Side-chain swaps in a nanobody against a nucleotidyltransferase domain protein

The target is a polymerase beta nucleotidyltransferase domain-containing protein from the Patescibacteria group.

Target sequence: MNIRTPIELTQPDNELLTPLPIEALILFGSHAQNVASEWSDYDIAVLVKSNLSKQQRKQIYDKVYDLVSKKINRLVDIDIVFLPEAPMELQNHVAKYGKVLYEQNAQVFPRFRESVMRNYADFAPLRQIFQNATLARITP

Starting nanobody, numbered sequentially rather than by an antibody scheme: QVQLQESGGGLVQAGGSLRLSCAASGNYTTTQTIGWYRQAPGKEREFVAGIPDMMAVNADSVKGRFTISRDNAKNTVYLQMNSLKPEDTAVYYCAAYYQEMQQLYWGQGTQVTVSS

All structures and binding changes here are computed predictions, not measurements.

The first mutant combines M55V in CDR2 with L104Y in CDR3. The binder's Met55 has no steady contact, while Leu104 rests against target Met88 and Phe123. As modeled, the pair appears to enhance binding, and both swaps are kept. Tyr104 retains those partners, reaches target Asn119 and Tyr120, and hydrogen-bonds to Arg127. Its larger ring and hydroxyl probably explain the gain, since Val55 makes no steady contact.

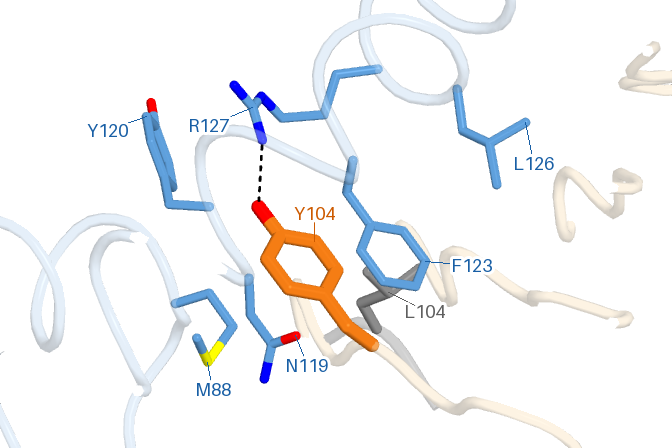
L104Y, with the old side chain gray, the new one orange, and target residues including Met88, Phe123 and Arg127 blue. Throughout, dashed lines are the polar contacts of just the one model drawn; the text follows the consensus of the predictions, so the two can differ.

Next, G50N replaces a glycine that grazes target Leu126 and Ile129, and Y104L removes the tyrosine bonded to Arg127. The prediction flags affinity as sharply down. No reliable binding pose emerges, so contacts cannot explain the loss.

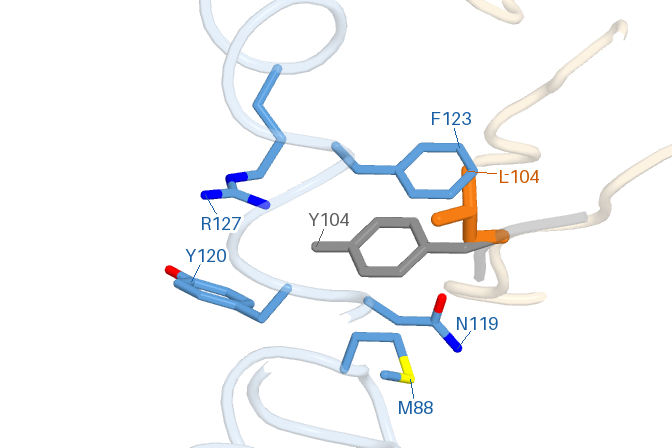
Y104L, overlaid on the earlier pose, near target Met88, Phe123 and Arg127.

A96Y enlarges an alanine that brushes target Phe123 and Leu126, while Y104F deletes the hydroxyl bonded to Arg127. With these swaps, predicted affinity falls steeply. The binder's placement is uncertain, though a ring at position 96 may be too bulky.

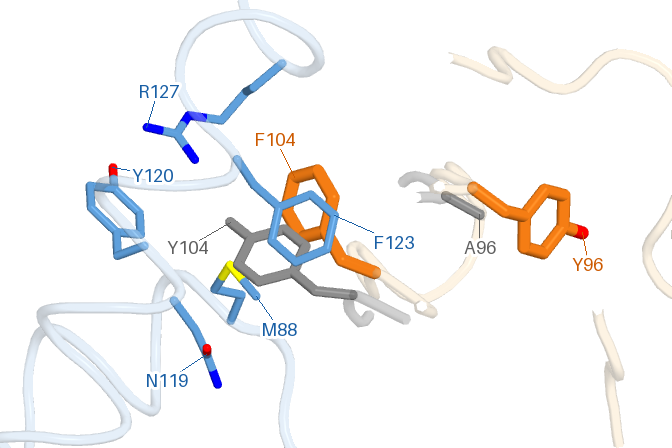
Y104F and A96Y, with target Tyr120, Phe123 and Arg127.

G50W changes the glycine beside target Leu126 and Ile129. Its companion, Q102Y, replaces a glutamine that touches target Pro87 and Glu89 and pairs backbones with Met88. Together they are predicted to render the binder far less potent than the best design so far. Without a dependable pose, neither ring can be singled out.

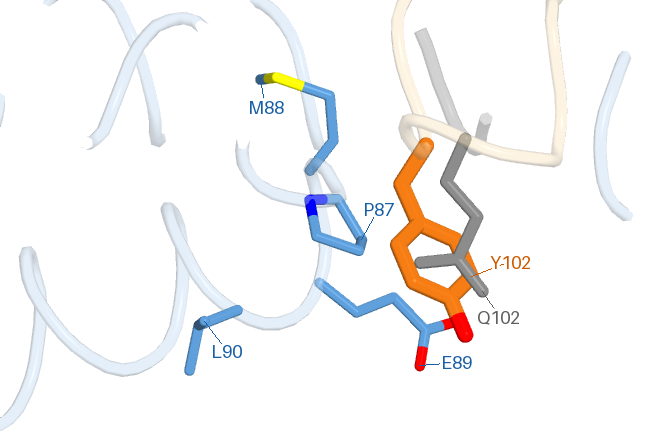
Q102Y, overlaid on the earlier pose, beside target Pro87, Met88 and Glu89.

A96R and Y105L change two residues that only skim target Phe123, with Ala96 also near Leu126. Much weaker binding is computed for this pair. Both new residues remain marginal contacts, and binder Gln103 loses its hydrogen bond to the target's Ala86 backbone. So small a change hardly explains the drop, which may reflect disturbed support for CDR3.

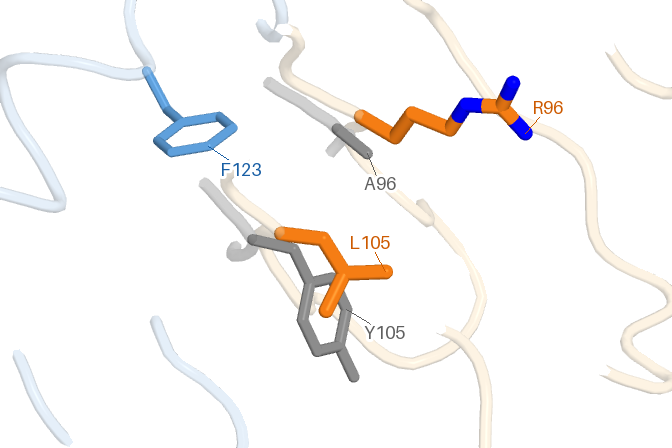
A96R and Y105L beside target Phe123.

T33S trims a CDR1 threonine lying against target Leu126 and Ile129, and V57K replaces a CDR2 valine on Ile129. In the model, binding appears about unaffected, and neither swap is kept. Ser33 hydrogen-bonds to the Leu126 backbone, and Lys57 still touches Ile129. Losses elsewhere, including binder Tyr97 against target Phe130, may offset the new bond.

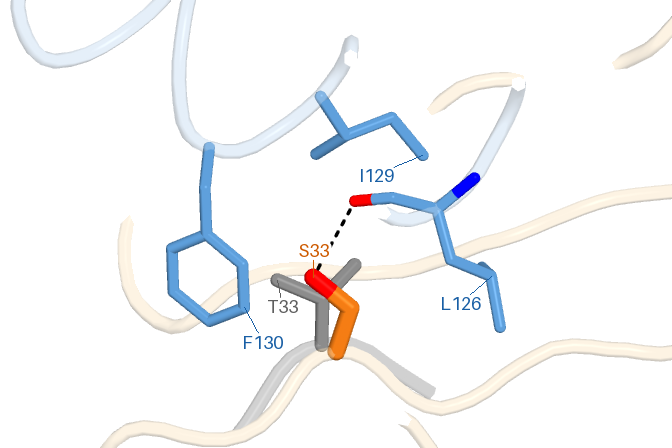
T33S with target Leu126, Ile129 and Phe130.

T31N alters a CDR1 residue at the edge of target Phe130, and Y104F removes the hydrogen-bond partner of Arg127. Predicted affinity is flagged as down. Asn31 stays peripheral, while Phe104 keeps only target Met88 and Phe123. This suggests that a ring alone is insufficient, and that the hydroxyl helps seat it against the helix.

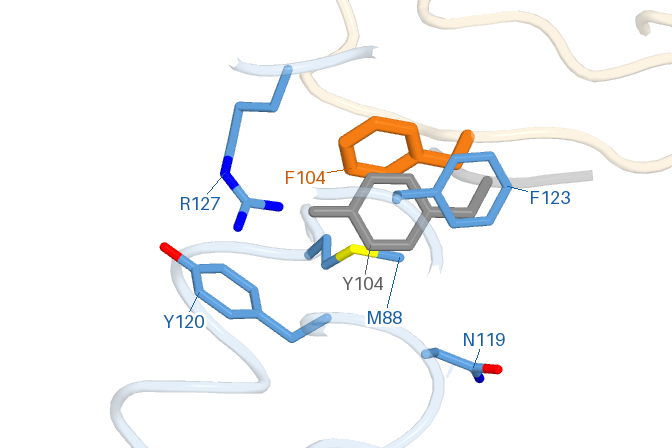
Y104F among target Met88, Asn119, Tyr120, Phe123 and Arg127.

T33V changes the threonine on target Leu126 and Ile129, and A95L enlarges an alanine on Phe123. With both, expected affinity falls a long way. No trustworthy pose is found, so crowding at position 95 is only a guess.

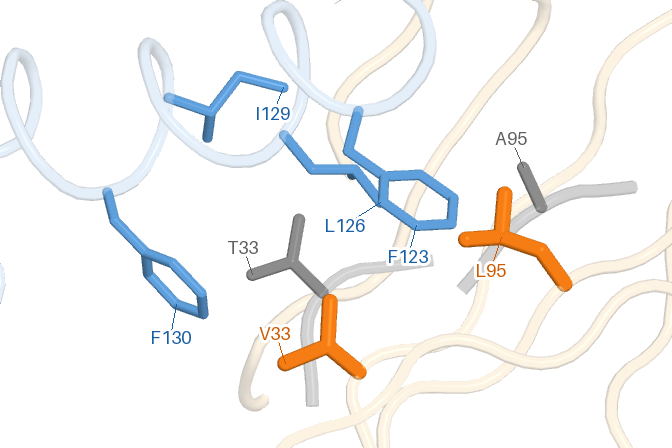
T33V and A95L with target Phe123, Leu126 and Ile129.

Y97W and Q102D both lie in CDR3. Tyr97 contacts target Leu126, Arg127 and Phe130, while Gln102 runs alongside Pro87, Met88 and Glu89. The swaps are predicted to make the binder far more potent, and this becomes the best design so far. Trp97 adds target Phe123, plausibly because its broader ring spans more of the helix. Asp102 keeps the backbone pairing and adds hydrogen bonds to the backbones of Met88 and Glu89. These residues begin a helix, where exposed amide groups suit a carboxylate. Binder Met54 also gains target Arg137. Either swap, or both, could drive the gain.

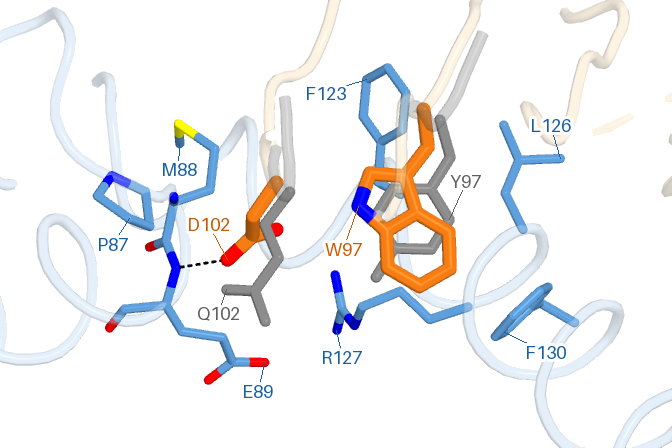
Q102D and Y97W with target Met88, Glu89, Phe123 and Phe130.

From that design, W97E replaces the ring spanning target Phe123 to Phe130, and D102P replaces the aspartate bonded to Met88 and Glu89. The modeled combination appears to impair binding. Glu97 bonds to the Arg127 backbone but loses Phe130. Pro102 has no steady contact, and neighboring Gln103 loses its bonds to target Glu85 and Ala86. Proline lacks an amide hydrogen and restricts the backbone, so it may unseat this stretch.

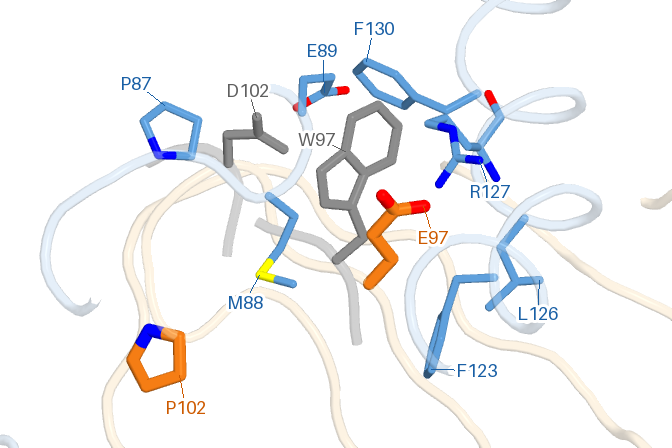
W97E and D102P with target Met88, Glu89, Arg127 and Phe130.

In CDR2, G50L adds a side chain near target Leu126 and Ile129, and M54L replaces the methionine on Arg137. The calculation marks affinity as far lower. Leu50 does pack against both nearby residues, but binder Pro52 loses Ile129, Trp97 loses Phe123, and Leu54 leaves Arg137. Added bulk may displace better contacts.

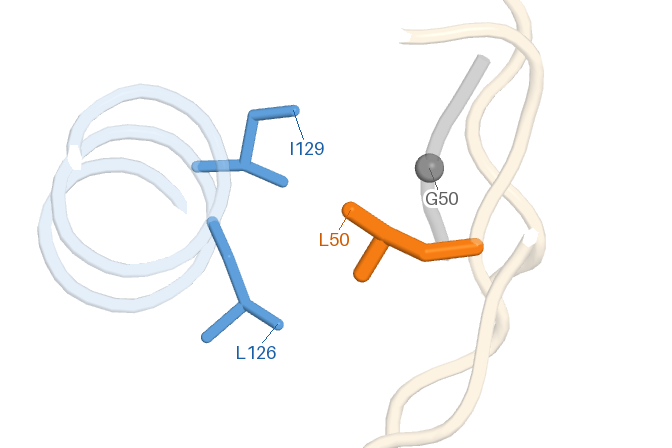
G50L beside target Leu126 and Ile129.

G35T changes a glycine just touching target Leu126, and A95N changes the alanine on Phe123. With this pair, predicted affinity drops heavily. The pose is unresolved, but both sites may lack room for larger, polar groups.

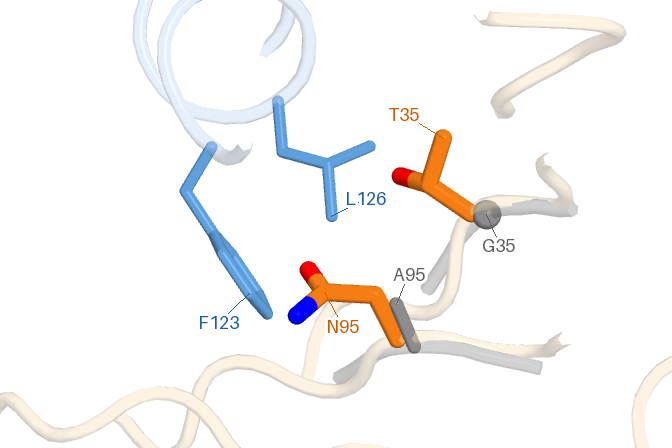
A95N and G35T, overlaid on the earlier pose, with target Phe123 and Leu126.

G35N alters the same glycine near target Leu126, while D102T removes the carboxylate facing Met88 and Glu89. This mutant is expected to bind far less potently than the best design so far. No reliable structure shows which swap is responsible.

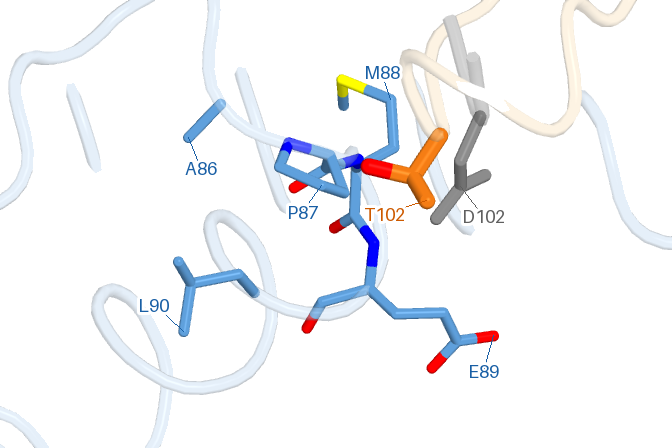
D102T, overlaid on the earlier pose, beside target Pro87, Met88 and Glu89.

G35I, again beside target Leu126, comes with Q103K, which replaces a glutamine bonded to the backbones of Glu85 and Ala86. The computed result is much weaker binding, with no settled pose. Every mutant enlarging Gly35 fares badly, suggesting limited space, although each carries a second swap.

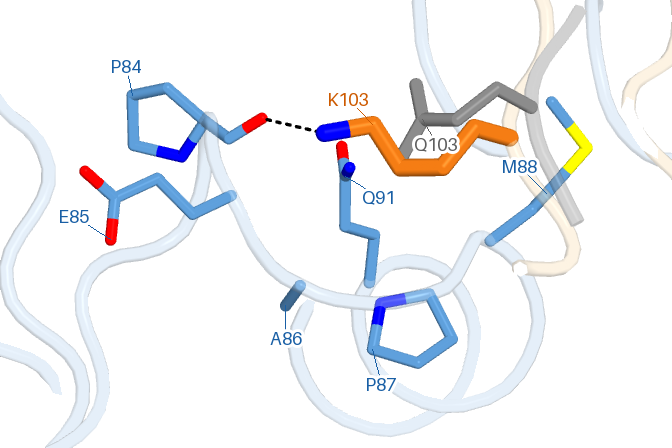
Q103K near target Pro84, Glu85 and Ala86.

A96Y enlarges the alanine skimming target Phe123, and W97Y shrinks the ring covering Phe123, Leu126, Arg127 and Phe130. When modeled, they appear to impair binding severely. Tyr96 gains no real contact, Tyr97 loses Phe123, and binder Met54 leaves Arg137. Reduced coverage and unproductive bulk may both contribute.

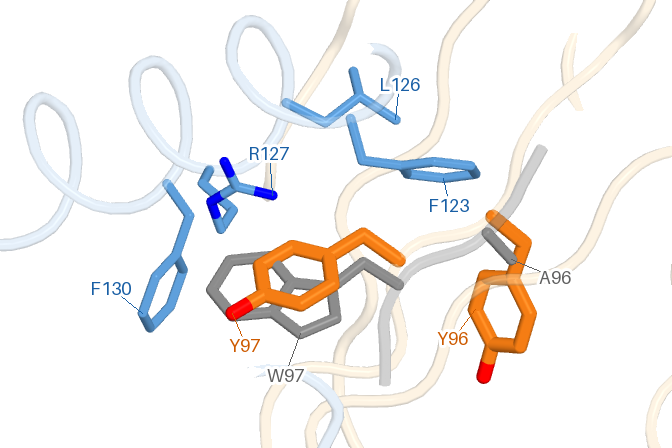
W97Y and A96Y with target Phe123, Leu126, Arg127 and Phe130.

M101E changes a residue grazing target Pro87, and Y104L removes the ring reaching Asn119, Tyr120 and Arg127. Predicted affinity registers as far down. Glu101 remains peripheral, Leu104 holds only Met88 and Phe123, and binder Ala95 and Trp97 lose target Phe123 and Leu126, respectively. Tyr104 seems to support the packing around it.

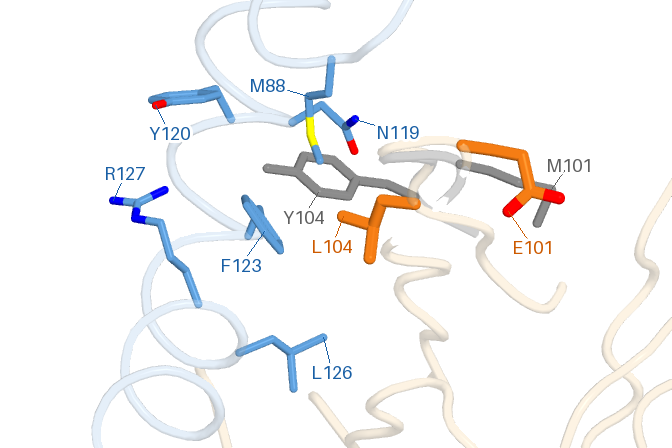
Y104L and M101E with target Met88, Phe123 and Arg127.

V57I lengthens the valine on target Ile129, while Y104L again removes the partner of Arg127. With these swaps, computed affinity falls sharply. Ile57 loses steady contact, and the same losses recur at binder positions 95, 97 and 104, pointing to the missing tyrosine. A new salt bridge from binder Arg45 to target Asp122 does not compensate.

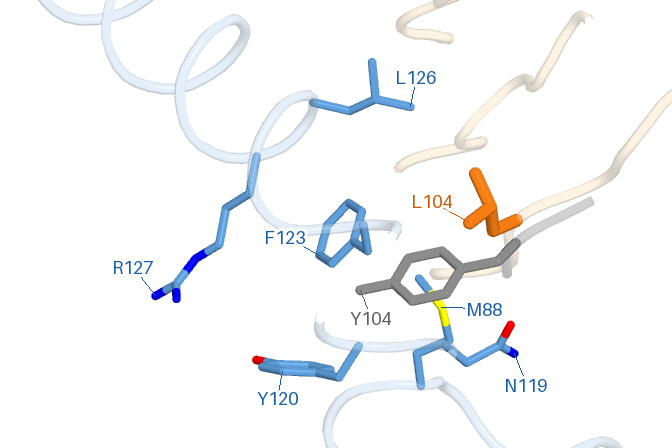
Y104L among target Met88, Tyr120, Phe123 and Arg127.

The best design overall carries M55V, Y97W, Q102D and L104Y. Its interface is confidently modeled, and it is predicted to bind far better than the start.

Final sequence: QVQLQESGGGLVQAGGSLRLSCAASGNYTTTQTIGWYRQAPGKEREFVAGIPDMVAVNADSVKGRFTISRDNAKNTVYLQMNSLKPEDTAVYYCAAWYQEMDQYYWGQGTQVTVSS

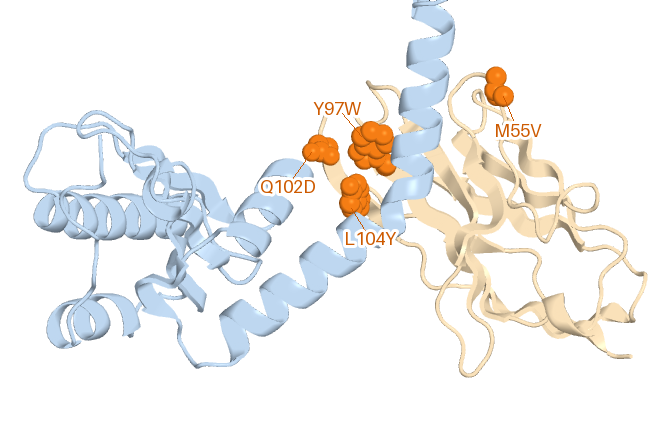
The final complex, with the target pale blue, the binder pale orange, and side chains that differ from the start as orange spheres.

The predictions favor a binder whose CDR3 lays large aromatics against the target helix bearing Phe123, Leu126, Arg127 and Phe130. Tryptophan suits position 97, and tyrosine is preferred to leucine or phenylalanine at 104. Binder Asp102 and Gln103 supply polar groups for the target backbone from Glu85 to Glu89. Around this core, binder Tyr37 and Trp106 hydrogen-bond to target Asp122 and Asn119, while the nonpolar Phe47, Pro52 and Val57 cover target Ile129.

The predictions disfavor proline at binder position 102 and larger residues at Gly35, Gly50, Ala95 and Ala96, although all this evidence comes from paired swaps. A small residue that scarcely reaches the target does not necessarily mark space to fill.